# Varying a minibinder against apo-citrate lyase phosphoribosyl-dephospho-CoA transferase

A tryptophan on a helix near the N-terminus is the most distinctive residue of this site on apo-citrate lyase phosphoribosyl-dephospho-CoA transferase. It shares that helix with leucines, a glutamate and a lysine, and nearby loops extend the surface offered to a 77-residue minibinder.

Target sequence: MNTATPVAAGVSLEAWLAAKECRAARQADWLKRYQQPIISLTLVTPGTVKNSLRYRNTMGVALQMCDQLLWENRWPVRDRQILWLPTGPEAMWSVAHNAPEIKAHCVALEQSHPLGRLWDLDVICPQDGHVGRLSLGLHMRRCLVCDEPAHVCSRSRKHPVGQVVGSVEKIINDWFARD

Starting binder sequence: GPPTREEIIAYIILELMMIAQFGGPDDDDTEAERERKVLQLFKRVKKMTRDQALQIKEAFQRGASLREVRKLARRLQ

Every statement about binding comes from a predicted score for the interface, and the structures too are computed rather than measured.

In the starting model, the binder's first helix lays L16, M17, A20 and Q21 against target L13 and W16, while its E15 forms a salt bridge with target R157. The following loop runs past target S154 and R155. The second helix covers target L13 and L17 and pairs its charges with target E14 and K20. Each variant is made from, and compared with, the best design so far, called the parent sequence.

## E15K

E15K, in the first helix, is predicted to weaken binding. The glutamate pairs with target R157 and rests against target V161, whereas the lysine variant cannot be placed with confidence. Repulsion between lysine and arginine is a plausible cause, and the mutation is dropped.

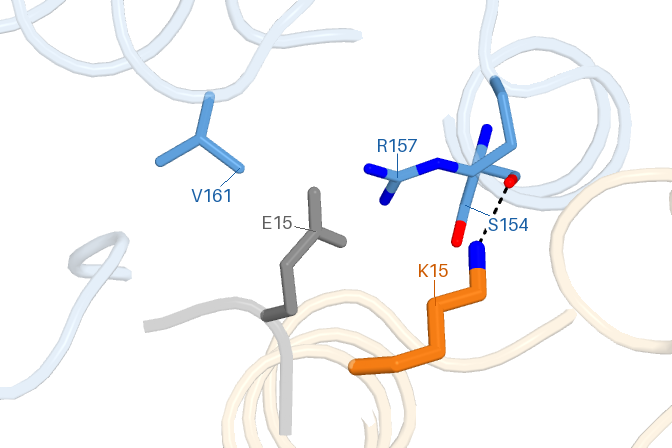
E15K near target S154, R157 and V161, with the old side chain in gray, the new one in orange and target residues in blue. The close-ups each come from a single predicted structure, whose polar contacts are dashed; the discussion ignores those that don't recur across predictions.

## L14S and D27L

Together, L14S and D27L leave predicted affinity about the same. In the first helix, serine still meets target G47 and V161. In the loop, leucine replaces a backbone hydrogen bond to target R155 with packing contact. Binder P25 leaves that arginine, while binder Y11, M17 and F60 gain contacts, so gains may offset losses. The parent sequence stays.

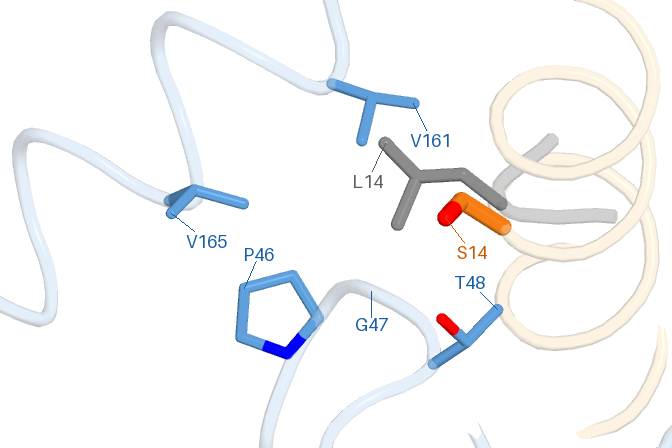
L14S among target P46, G47, T48 and V161.

## L16W

The L16W variant scores below the parent sequence and is set aside. The original leucine, in the first helix, lies against target L13. No reliable placement emerges with tryptophan, so its contacts are unknown, but the large ring may not fit where leucine does.

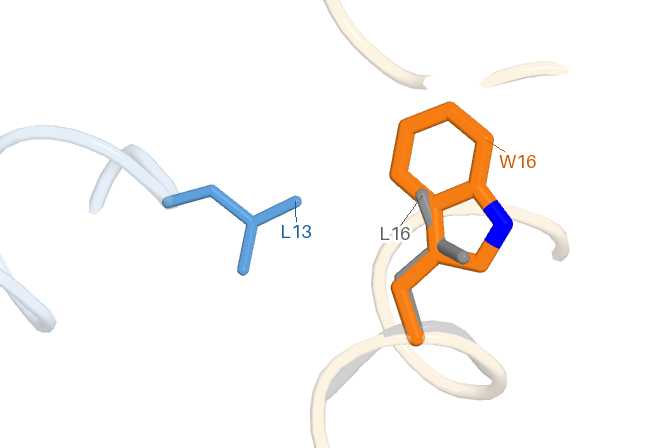
L16W beside target L13, with the variant laid onto the earlier design's pose.

## L16Y and F22A

With L16Y and F22A, predicted affinity decreases sharply. In the parent sequence, binder L16 meets target L13, while F22, at the end of the same helix, contacts target V44 and makes a backbone hydrogen bond to target S154. The variant's binding geometry is uncertain. Crowding at position 16, loss of the ring at 22, or both could be responsible, and neither mutation is kept.

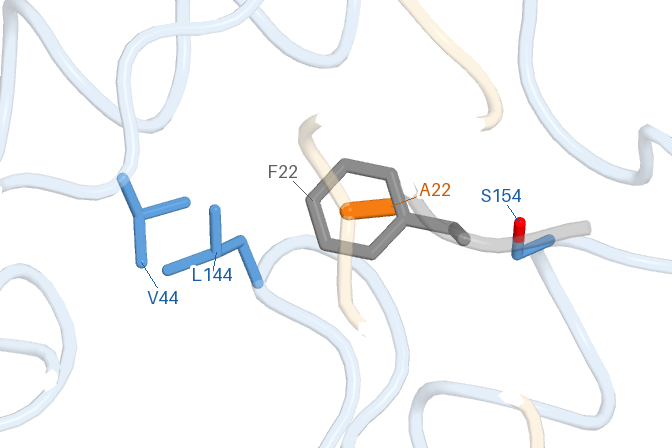
F22A with target V44, L144 and S154.

## D27M

The predicted effect of D27M is neutral. This loop position gives up its backbone hydrogen bond to target R155, which methionine only grazes. Binder G23 and P25 also lose contact with target S154 and R155, respectively, suggesting that these loop interactions contribute little. Aspartate remains.

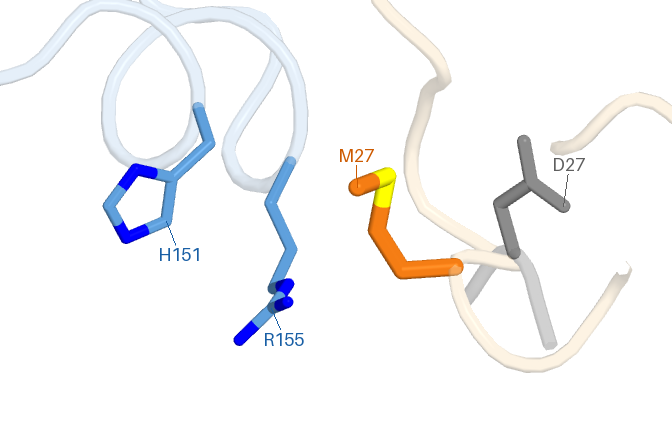
D27M near target H151 and R155.

## I13V

I13V scores level with the parent sequence and is not adopted. Isoleucine in the first helix rests on target T48, while the shorter valine only brushes target T48 and L13. Binder L39 also loses contact with target E14. The original packing at position 13 appears to matter little.

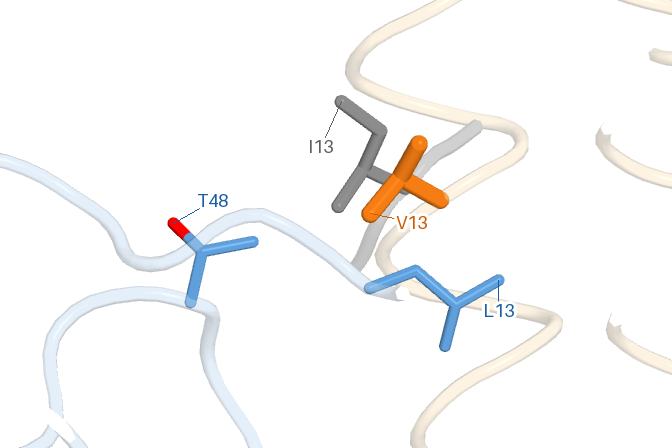
I13V with target L13 and T48.

## A20V and F22H

Combining A20V and F22H makes no clear difference to predicted binding. Valine keeps the contact with target W16 and adds target L17. Histidine lies against target S154, without the former backbone hydrogen bond or the contact with target V44, and binder M17 shifts from target T48 to K50. These first-helix mutations may each be neutral or may cancel, and neither is carried forward.

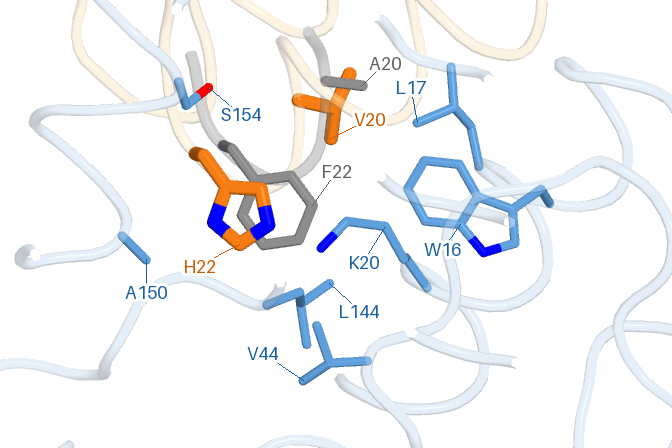
F22H and A20V with target W16, L17, V44 and S154.

## E15Q and M18F

Predicted affinity holds steady with E15Q and M18F. Glutamine loses the salt bridge to target R157 and scarcely reaches target V161. A turn along the helix, phenylalanine keeps methionine's contacts with target P46 and V164 and adds V161, while binder G23 and L39 lose contacts. Either the bridge is dispensable or the ring compensates for it. The parent sequence is unchanged.

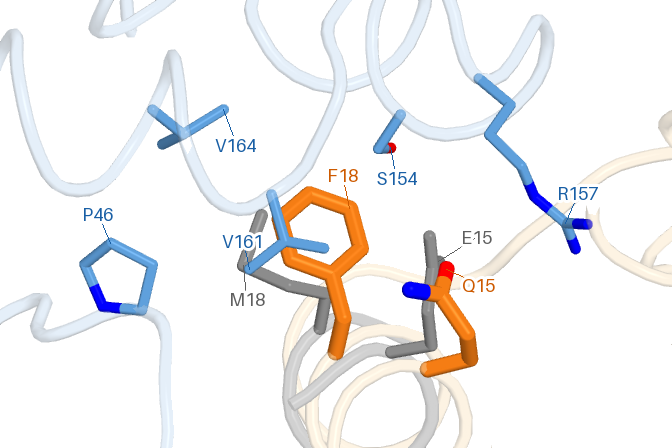
M18F and E15Q with target P46, R157, V161 and V164.

## E35D and K43R

With E35D and K43R in the second helix, the modelled interface improves. The shorter aspartate preserves the salt bridge to target K20 and the contact with target L17. Arginine pairs with target E14, where the lysine had no lasting partner. In the first helix, binder Q21 gains a hydrogen bond to target K50 and binder F22 reaches target P46.

The new charge pair may help, as may a small change in how the binder sits, but the mutations cannot be credited separately. Both enter the parent sequence.

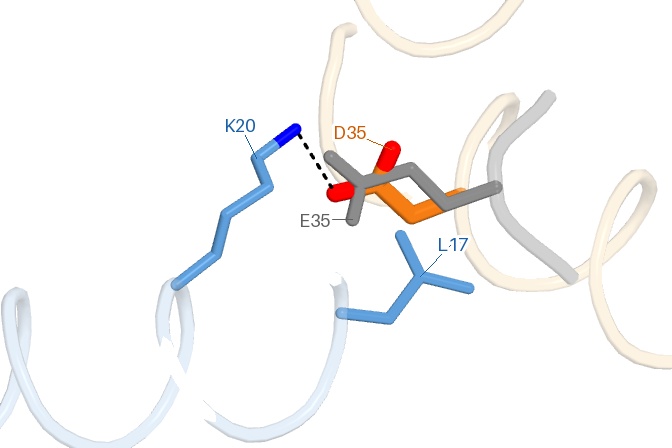
E35D beside target L17 and K20.

## M17F and A64M

M17F and A64M together are predicted to strengthen binding, and both are kept. Methionine at position 17 contacts target L13, W16 and T48, and phenylalanine extends that patch to target V11, S12 and K50. Loop position 64 makes the same backbone hydrogen bond to target R157 with either side chain. The contacts point toward position 17, although this variant alone cannot establish that.

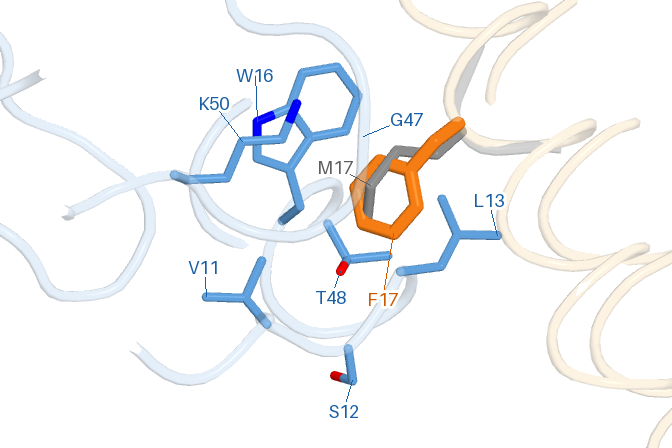
M17F among target V11, S12, L13, W16, T48 and K50.

## I13E

Predicted affinity increases with I13E, which joins the parent sequence. By now the isoleucine has no steady target contact. Glutamate lies against target L13 and hydrogen-bonds to its backbone. Backbone NH groups near the start of a helix often lack partners, which may explain why a carboxylate suits this spot. Elsewhere, binder K46 regains its salt bridge with target E14, while binder A20 and F60 lose contact with target W16 and R157, respectively.

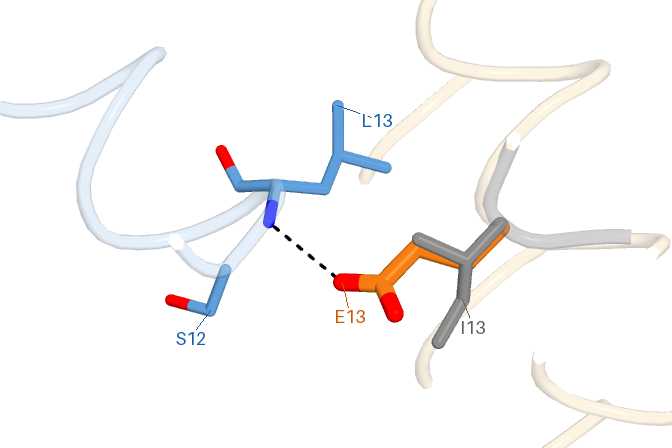
I13E next to target S12 and L13.

## M64A

The reversion M64A has no appreciable predicted effect, so methionine stays. The loop's backbone hydrogen bond to target R157 fades to a glancing contact. Because alanine serves about as well here, the earlier gain from the paired mutations probably comes from M17F.

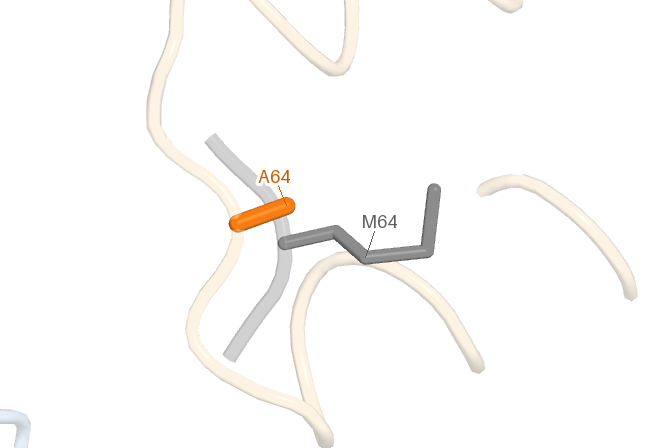
M64A, with no target residue close enough to be drawn.

## Q21Y and E31Q

The modelled interface deteriorates with Q21Y and E31Q. Tyrosine keeps glutamine's contact with target W16 and its hydrogen bond to the backbone of target T45, adding packing against target V44 and T45 and a bond to the backbone of target L43. In the second helix, Q31 still touches target K20 but cannot form the salt bridge. Binder A20 regains target W16, and binder F17 loses target V11.

The lost charge pair may outweigh the new contacts, or tyrosine may carry a cost of its own. Both mutations are discarded.

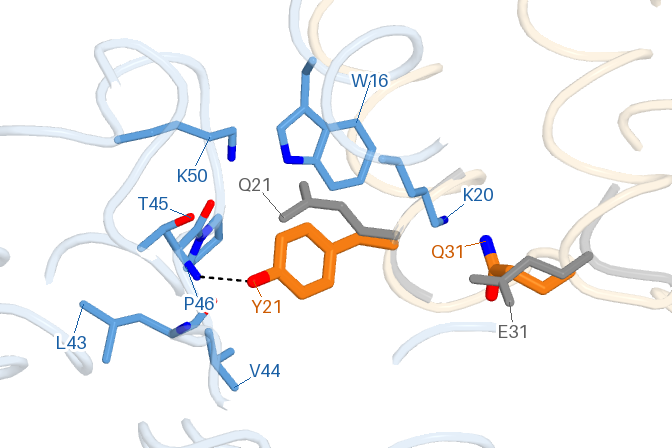
Q21Y and E31Q with target W16, K20, L43, V44 and T45.

## E15I

E15I scores about the same as the parent sequence, which is retained. Isoleucine cannot form the salt bridge and only skims target R157. Binder M18 gains contacts, binder F22, P25 and V38 lose some, and binder R34 approaches the like charge of target K20. The result again suggests that the bridge at position 15 is dispensable.

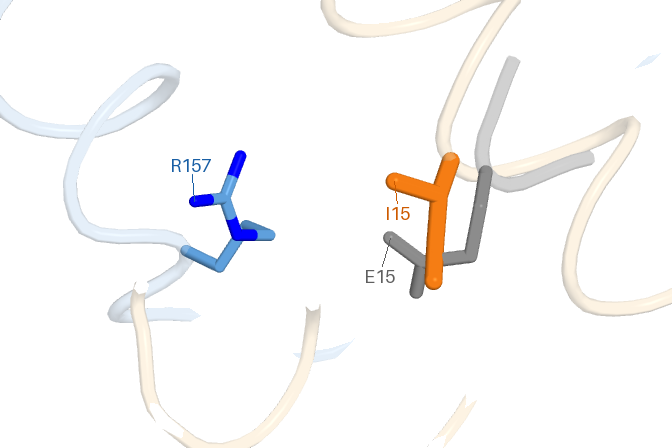
E15I beside target R157.

## E15D

Predicted binding is essentially unchanged by E15D, and glutamate stays. Aspartate keeps the charge but, being shorter, holds no steady contact with target R157. Binder M18 gains a backbone hydrogen bond to target S154, binder P25 leaves target R155, and binder R34 again nears target K20. Since losing the bridge is tolerated, the penalty for E15K more likely reflects its positive charge.

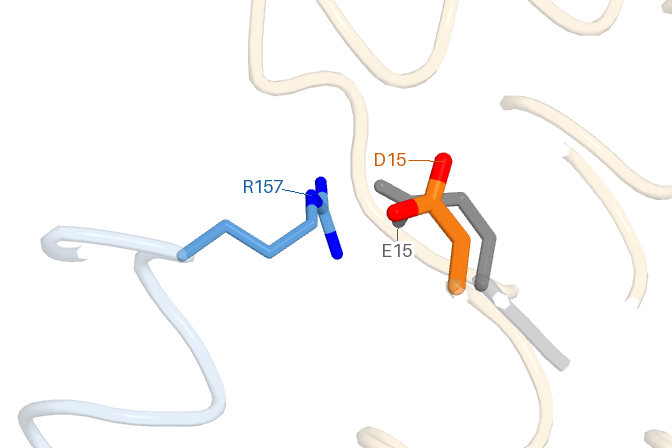
E15D beside target R157.

## A20I and D35R

The predicted effect of A20I with D35R is strongly negative, and neither is kept. Isoleucine rests against target W16 and L17, which alanine hardly reaches. Arginine still contacts target L17 but loses the salt bridge to target K20. Binder E31 also stops packing against that lysine, and binder R43 loses its bridge to target E14. Charge reversal beside the lysine is the likeliest cause, though crowding by isoleucine cannot be excluded.

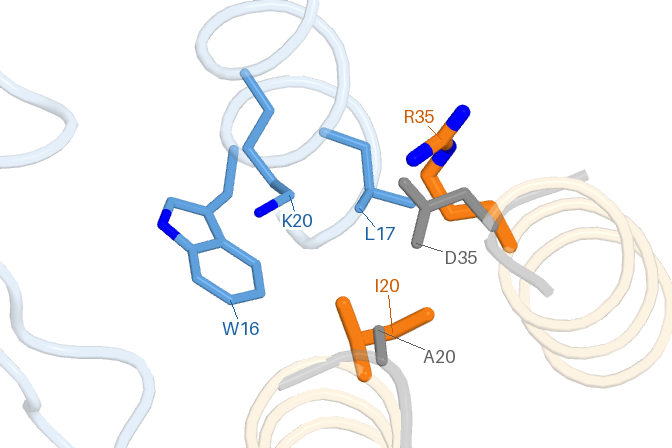
D35R and A20I with target W16, L17 and K20.

## K46R

K46R neither raises nor lowers predicted affinity appreciably. The lysine, in the second helix, pairs with target E14, whereas arginine finds no stable partner on the target. This bridge seems to add little, perhaps because binder R43 can serve the same glutamate. Lysine is retained.

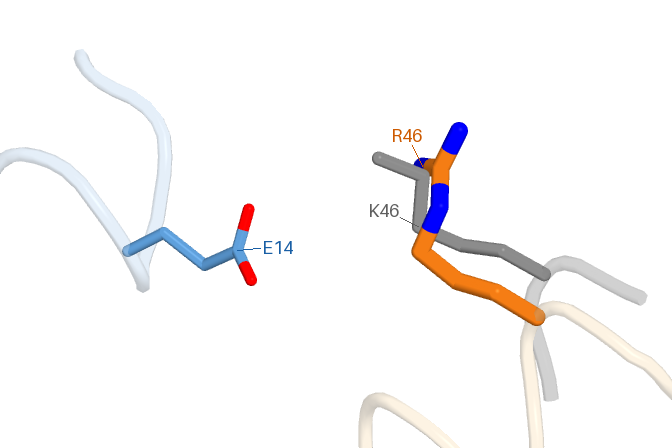
K46R near target E14.

## F17L

The F17L variant scores above the parent sequence and replaces it. Leucine keeps the contacts with target L13, W16 and T48 but gives up those with target V11, S12 and K50. Binder Q21 also loses its hydrogen bond to the backbone of target T45. These losses do not explain the gain, though leucine may fit the central patch more comfortably than either a rigid ring or a flexible methionine.

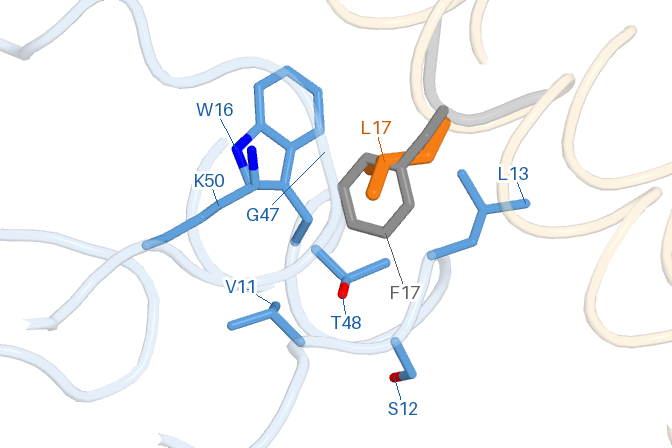
F17L among target V11, S12, L13, W16, T48 and K50.

## I13E, M17L, E35D, K43R and A64M together

The best design carries these five mutations and scores far above the starting binder, with a confidently predicted interface.

Final binder sequence: GPPTREEIIAYIELELLMIAQFGGPDDDDTEAERDRKVLQLFRRVKKMTRDQALQIKEAFQRGMSLREVRKLARRLQ

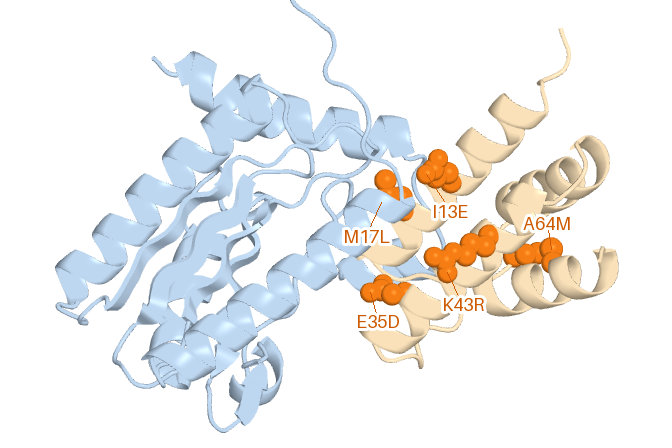
The whole final complex, with the target in pale blue, the binder in pale orange and side chains that differ from the start as orange spheres.

The predictions favor a binder that covers target L13, W16 and L17 with well-fitted nonpolar side chains. At binder position 17, leucine is preferred to phenylalanine, which in turn appears better than methionine. Binder L16, V38, L39 and F42 complete this patch, while binder L14, M18 and F22 meet the target loop from V44 to G47. At binder position 13, the preference is for a glutamate that can hydrogen-bond to the backbone of target L13.

Around this core, the models favor acidic residues at binder positions 31 and 35, facing target K20, although that evidence comes from paired mutations. Arginine at binder position 43 accompanies a predicted gain, but its bridge to target E14 is not among the final model's steady contacts. Binder positions 27, 46 and 64 tolerate the substitutions tried, and position 15 accepts acidic or neutral residues.

The changes to avoid are lysine facing target R157, large aromatic rings at binder position 16 and, probably, neutralizing or reversing the charges facing target K20. Extra contacts alone are a poor guide to predicted affinity at this site, where side-chain fit and matching charge appear to matter more.